# A minibinder against a Rothia DoxX family protein

The target is a DoxX family protein from an unclassified Rothia.

Target sequence: MILSQLASRTALASIFLLGGKSQVENAEYIGGAVSSVAKKYNLLVEGTQVAKLSGITMATLGTTLALGLAPRTSAVVLAGMLVPTTVIGHPFWSMEDGAEKTNHTISAIKNLSIIGGLLHLATKK

Starting binder: NFLVFHLRAMRSHFKLAMEEAKSNLEKAEILRGALAGFLDAVDDFIKTLAERYGGSSPEAREEIEEAEEILEEMEEMFEEFVEEIEAQQ

Predicted structure:
């Protein structure tokens, strides 16, 4: 493994380790947002439990990615999880122009960049 | 069927990760901790769904039952993994 690939894998893993930990620690707050969005689409979900499972899943996949254990499948699953996370968390297309829309647009673009890095890692060799 | 897809993906991932970890006890011990935490979280999630939605519809009951089956399989795989790494110590 080249040093730049280890650095890339570690950097990507850190996002999900810290993000997963934060999501578990703030599951009630994040779950409220998840339930609010799901209700708009007539979906019945346990928002707090979804946030906890998602957080621990991200932390687990970040752990295996950092360790280099099945890193390609970790990258694919994490990239897949970021799609709905971005749609639910950063719906800039439905927002009025202003600072809030700009911040969500930037966050969505950041998530797209992370997806790109994960997919590159998953398909490379 | 989102829960079932999620668990199937994680089951496949766990198989690969555990197989690769068998050759490195330090990584295997870290993986053991992470998997134990994940399986506990899944068990709690399924119990919550069964309590709240187990009688809501046949589709909900079917999904919960399938998720429980996948969890049982993953727990068996995890127990075998733990036995294998303990035998190496």
């Amino acid at each position: 493994m080249i040093l730049s690939q280890l650095a890339s894998r570690t950097a990507l893993a850190s996002i999900f380790l810290l993000g997963g930990k934060s999501q578990v620690e703030n599951a009630e707050y994040i779950g409220g947002a998840v339930s609010s969005v799901a209700k708009k689409y007539n979906l019945l979900v346990e928002g707090t439990q979804v946030a906890k499972l998602s957080g621990i899943t991200m932390a687990t996949l970040g752990t295996t990615l950092a360790l280099g254990l099945a890193p390609r499948t970790s990258a694919v699953v994490l990239a897949g999880m970021l799609v709905p996370t971005t749609v639910i968390g950063h719906p800039f297309w439905s927002m009025e122009d202003g600072a809030e829309k700009t911040n969500h647009t930037i966050s969505a673009i950041k998530n797209l960049s992370i997806i790109g890095g994960l997919l590159h890692l998953a398909t490379k060799k | 069927n989102f829960l079932v897809f999620h668990l199937r993906a994680m089951r496949s991932h766990f198989k690969l990760a555990m197989e690769e970890a068998k050759s490195n006890l330090e990584k295997a011990e870290i993986l053991r901790g992470a998997l134990a935490g994940f399986l506990d979280a899944v068990d709690d999630f399924i119990k919550t769904l069964a309590e709240r939605y187990g009688g809501s519809s046949p589709e909900a009951r079917e999904e919960i039952e399938e998720a429980e089956e996948i969890l049982e399989e993953m727990e068996e795989m995890f127990e075998e993994f733990v036995e294998e790494i303990e035998a190496q110590q």

All structures and changes in binding described here are computed, not measured.

## The helices facing target T60 to A70

The first mutant combines L35I and L49V on binder helix 2, where L35 grazes the target's T60 and L49 grazes its E46. Predicted affinity for the target is maintained. Neither new residue keeps a steady contact, and binder E20 and A34 lose their packing against target L69 and T63. Both leucines seem peripheral, and the starting design remains the running best.

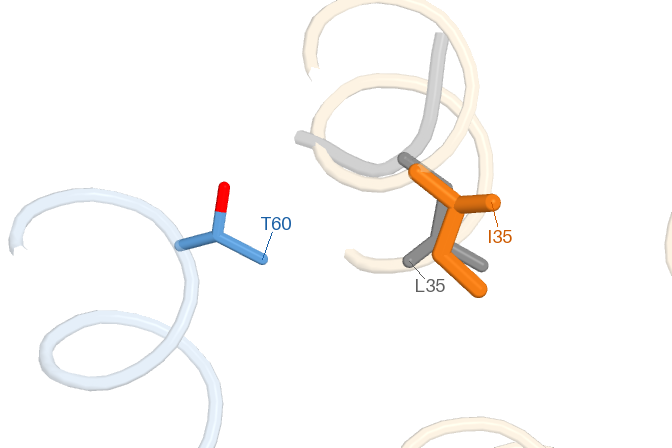
L35I near target T60, with the old side chain in gray, the new one in orange and target residues in blue. Only one of the repeated predictions is pictured each time, with dashes for its possible hydrogen bonds; the description keeps to bonds found in a majority of the models.

The next mutant pairs A17N with K27P. On helix 1, A17 lightly touches the target's T64, L69 and A70. On helix 2, K27 hydrogen-bonds to the backbone of target L67 and rests against L67 and L69. Binding after these substitutions is predicted to be greatly reduced, and no reliable bound arrangement emerges. Proline cannot supply lysine's hydrogen bond and tends to disrupt helices, while asparagine brings a polar group close to a leucine. Either could be responsible, and both are dropped.

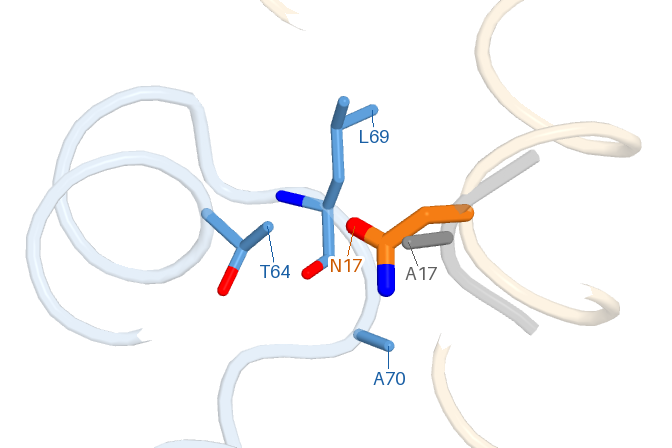
A17N beside target T64, L69 and A70.

## The far end of helix 2

Y53F removes the hydroxyl from a binder tyrosine that lies against target L44 and E46 and hydrogen-bonds to E46. With this mutant, binding is expected to stay level with the running best. The phenylalanine settles against target V45 instead, and binder E20 loses its packing on L69. The hydrogen bond appears dispensable, but nothing is gained and tyrosine stays.

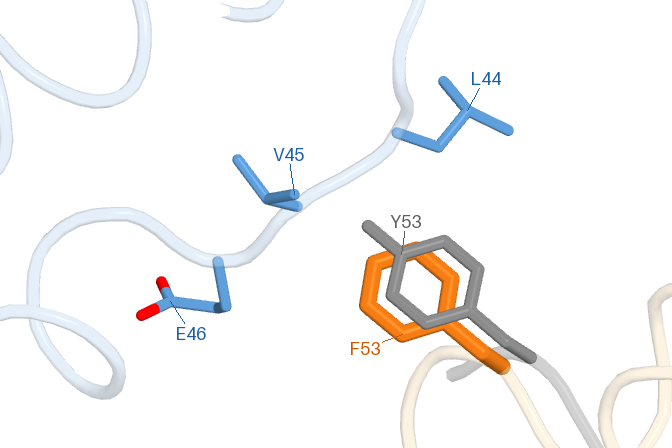
Y53F with target L44, V45 and E46.

D44E lengthens a binder side chain that has no steady contact with the target. Predicted binding after D44E is about the same. The glutamate just reaches target Q49, while binder E20 again loses its packing on L69. Such a glancing touch probably adds little, and the substitution is not kept.

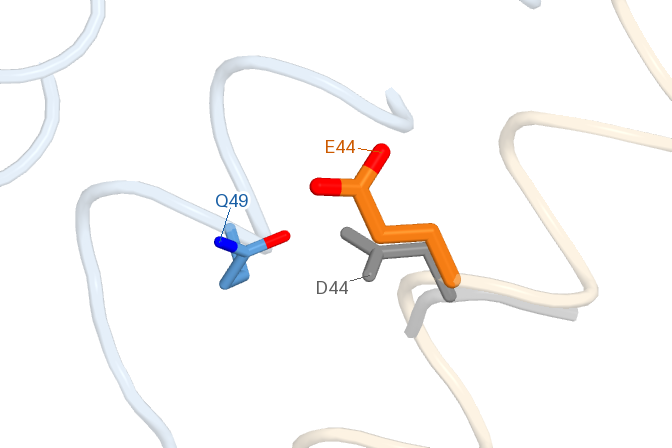
D44E near target Q49.

## Around target L69 and the middle of helix 2

A21K and V42A come together. Binder A21, on helix 1, sits against target L69, and V42, on helix 2, brushes target L53. Predicted affinity worsens. Both new residues keep those contacts, and binder F38 gains one with L53, so the contacts do not explain the decline. Lysine may be awkward in alanine's space, or trimming valine may loosen the binder's own packing. The pair is discarded.

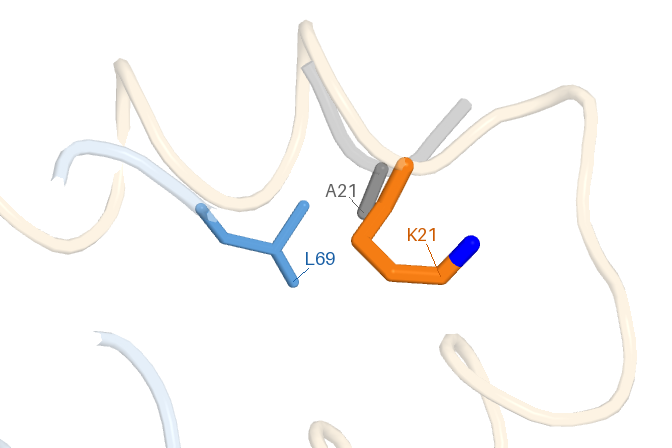
A21K next to target L69.

F38V and R52H both alter helix 2. F38 lies against the target's T57, and R52 packs against its E46 and forms a salt bridge with it. Binding to the target is predicted to fall sharply, and the model cannot place this mutant with confidence. Valine has much less reach than phenylalanine, and histidine is a short, mostly neutral replacement for arginine. Either loss could matter, and neither substitution is kept.

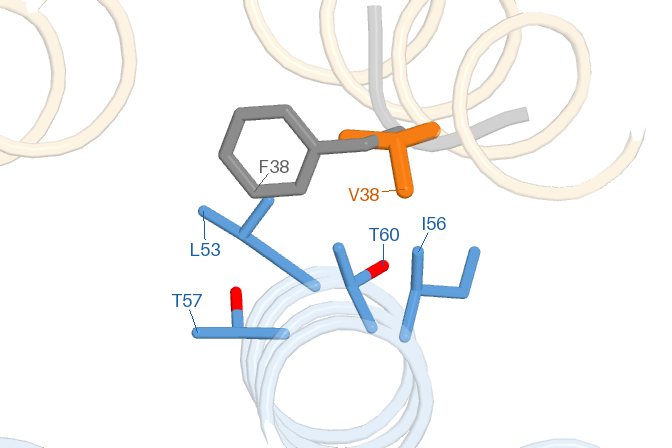
F38V facing target L53, I56, T57 and T60.

## Helix 1 and the surface around target T73

H13Y replaces a well-connected binder histidine, which touches target L61, A70, T73 and S74 and hydrogen-bonds to T64, T73 and S74. This mutant is expected to bind more weakly than the running best. Tyrosine packs against L61, T64 and T73 and keeps the bonds to T64 and S74, but loses the bond to T73. Binder M10 also leaves target L61, while F38 picks up I56. The larger ring may prevent helix 1 from seating closely, so histidine stays for now.

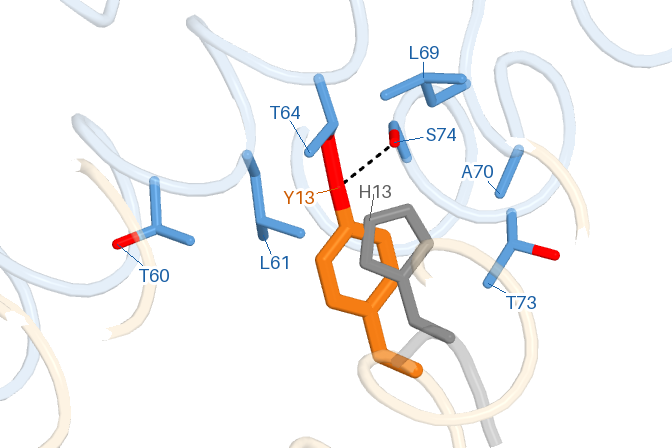
H13Y among target T60, L61, T64, L69, A70, T73 and S74.

A21I, made alone, enlarges the binder alanine that meets target L69. Predicted binding after A21I is much weaker, with no dependable placement on the target. Isoleucine would ordinarily suit a leucine neighbor, so the likely problem is space: a rigid, branched side chain may not fit here. Alanine is retained.

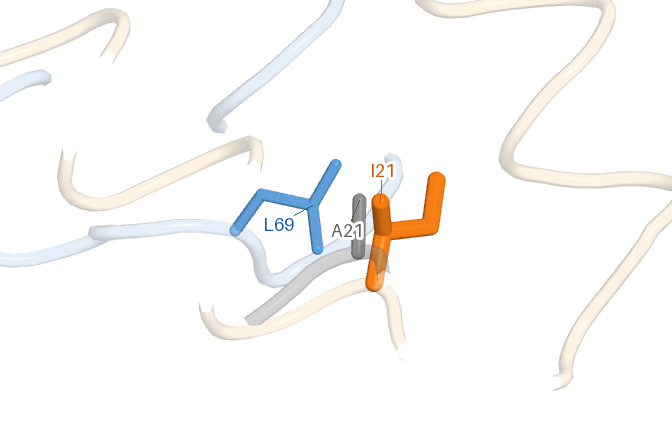
A21I beside target L69.

The next mutant carries A17V and D44H. Binder A17 only skims target T64, L69 and A70, and D44 has no steady partner. Predicted affinity is maintained. V17 packs against T64 and L69, H44 grazes Q49, and binder L16 gains contact with A70. Meanwhile, binder H13 loses its packing on A70 and its hydrogen bond to T73, and K27 loses its packing on L69. The gains and losses may cancel, and the running best is unchanged.

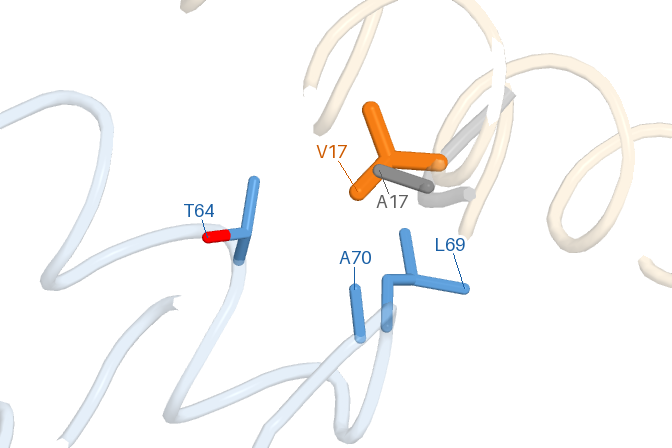
A17V with target T64, L69 and A70.

H13V puts a small nonpolar residue in place of the binder histidine that hydrogen-bonds to target T64, T73 and S74. Binding after H13V is predicted to improve. Valine makes none of those bonds and simply packs against L61 and T73. Binder H6, M10 and L16 gain contacts with target M81, T60 and A70, respectively, although E20 loses its packing on L69.

Taken with the tyrosine result, this suggests that a compact side chain lets helix 1 seat better. Hydrogen bonds at an interface must repay the cost of stripping water from polar groups, and histidine's may have offered little net benefit. H13V becomes the running best.

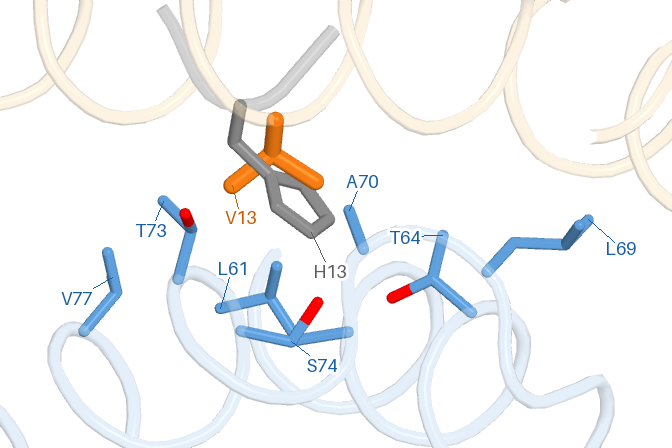
H13V among target L61, T64, L69, A70, T73, S74 and V77.

F14L and L16E are added to that design, in which binder F14 no longer has a steady target contact and L16 rests on target A70. Binding is expected to increase relative to the running best. L14 lightly touches T60, while E16 keeps the A70 contact and adds a hydrogen bond to T73. Binder V13 gains target S74, and M10 loses T60. Glutamate may usefully satisfy the threonine hydroxyl that histidine once engaged, but the contributions of the two substitutions cannot be separated. Both are carried forward.

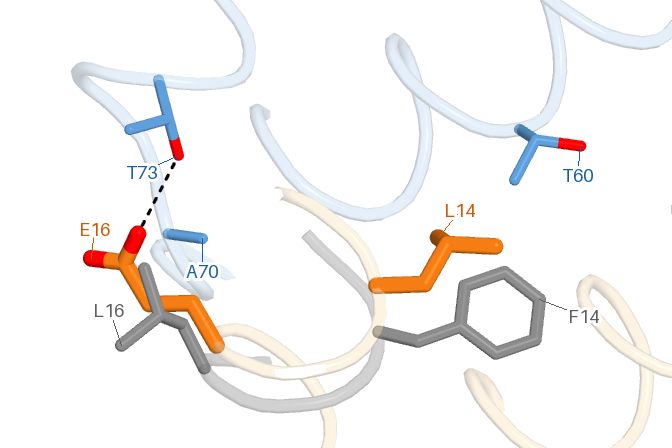
L16E and F14L with target T60, A70 and T73.

## The edges and center of the interface

F45Y adds a hydroxyl to the helix 2 ring that lies against target Q49, V50 and L53. Predicted binding after F45Y is stronger. Tyrosine touches the same residues and shows no new hydrogen bond, so the contacts leave the gain unexplained. The hydroxyl may suit a partly exposed site while the ring preserves the packing. This mutant becomes the running best.

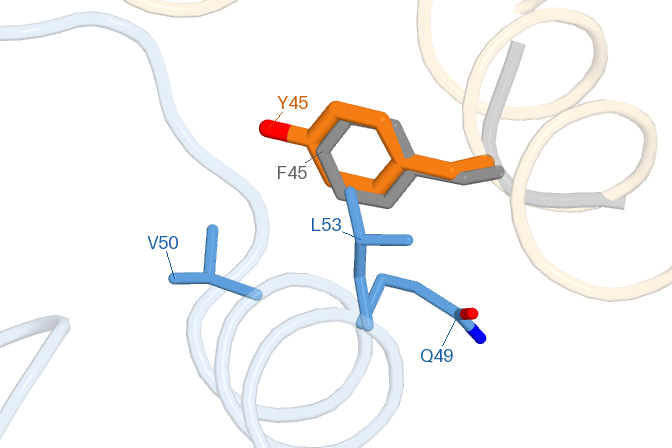
F45Y against target Q49, V50 and L53.

E20Q removes the charge from a helix 1 residue that hydrogen-bonds to the backbone of target A70. Predicted affinity for the target is maintained. Glutamine also bonds to that backbone, suggesting that the interaction needs a polar group but no charge. The running best keeps glutamate.

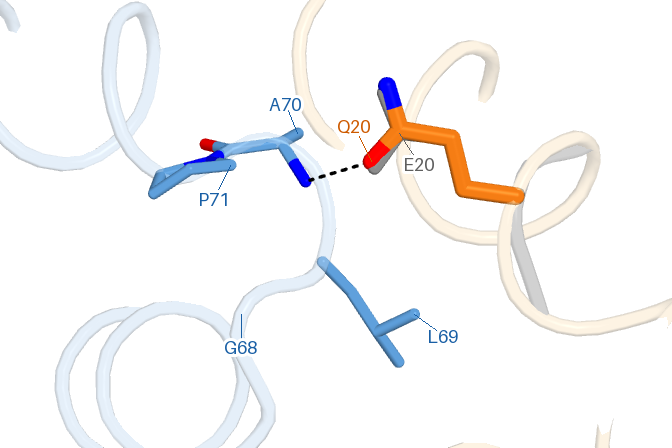
E20Q beside target G68, L69, A70 and P71.

D44E is now tried on the current running best, where binder D44 still lacks a steady target contact. Binding is predicted to be essentially unchanged. As before, glutamate only brushes target Q49, probably too lightly to matter, and it is not adopted.

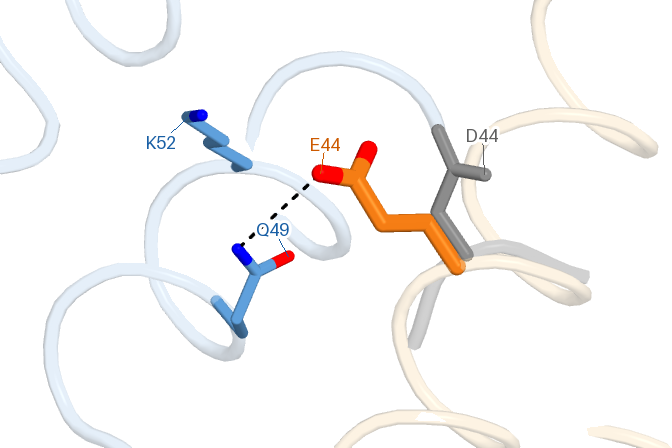
D44E near target Q49 and K52.

Y53F also returns, with the binder tyrosine now packing against target L44 and hydrogen-bonding to E46. This mutant is expected to stay level with the running best. Phenylalanine gives up the bond and touches both L44 and V45. Nonpolar contact may compensate for the lost hydroxyl, and tyrosine is retained.

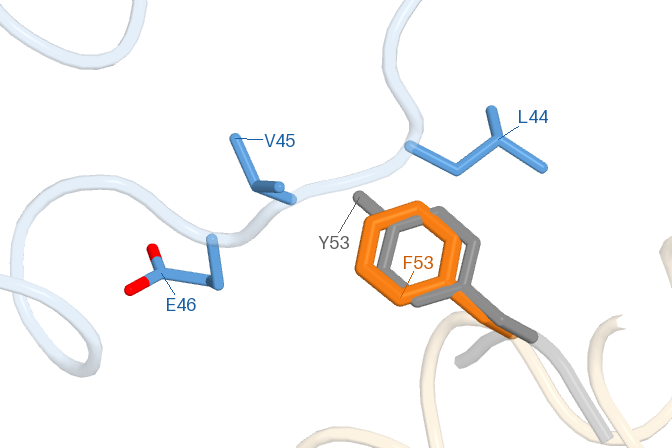
Y53F alongside target L44, V45 and E46.

A21D is paired with F38M. Binder A21 rests against target L69, and F38 now covers target T57 and T60. Predicted binding after these substitutions is far weaker. D21 holds no steady contact, and M38 trades T57 for I56 while keeping T60. Binder E20 gains packing on L69, but A17, M10 and V13 lose their contacts with target L69, L61 and S74, respectively. A carboxylate is a poor neighbor for leucine, and flexible methionine may not replace a flat ring. The blame cannot be divided, and both are dropped.

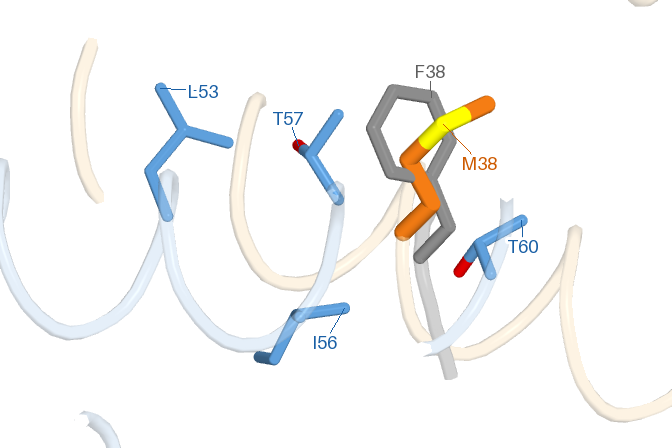
F38M facing target L53, I56, T57 and T60.

## The whole interface

The best design overall carries H13V, F14L, L16E and F45Y. It has a confidently modelled interface and is predicted to bind far better than the start.

Final binder: NFLVFHLRAMRSVLKEAMEEAKSNLEKAEILRGALAGFLDAVDDYIKTLAERYGGSSPEAREEIEEAEEILEEMEEMFEEFVEEIEAQQ

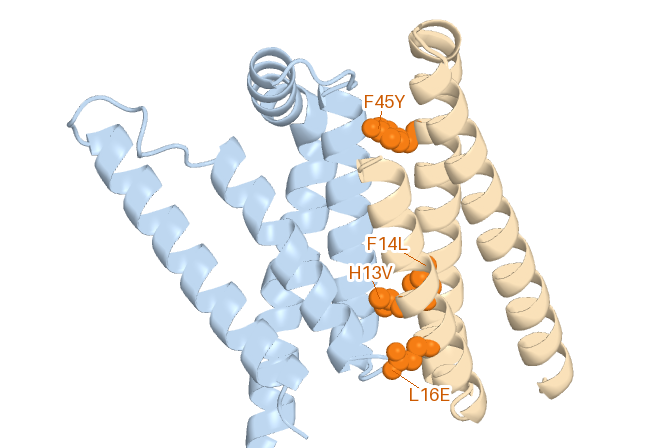
The final complex, with the target in pale blue, the binder in pale orange and side chains that differ from the start as orange spheres.

On helix 1, the predictions favor compact, nonpolar valine at position 13, against target L61, T73 and S74, over histidine or tyrosine. They also favor L14 and E16 as a pair, with the glutamate bonding to T73. Binder H6 and M10 extend the contact across target T57, L61 and M81, though neither was varied.

Around target L67 and L69, the predictions favor keeping alanine at binder position 21. Every mutant with a larger residue there fares worse, although only isoleucine was tested alone. Binder K27, I30 and L31 complete this patch, and position 20 accepts glutamate or glutamine for its bond to the target backbone.

Along helix 2, the predictions favor tyrosine at position 45, over target Q49, V50 and L53. Keeping F38 on target T57 and T60 and R52 paired with E46 is prudent, as is avoiding proline at 27, though that evidence comes from double mutants. Position 53 accepts either tyrosine or phenylalanine, and the substitutions tried at 35, 44 and 49 offer no predicted gain. Overall, the predictions favor close-fitting side chains and argue against added bulk at positions 13 and 21.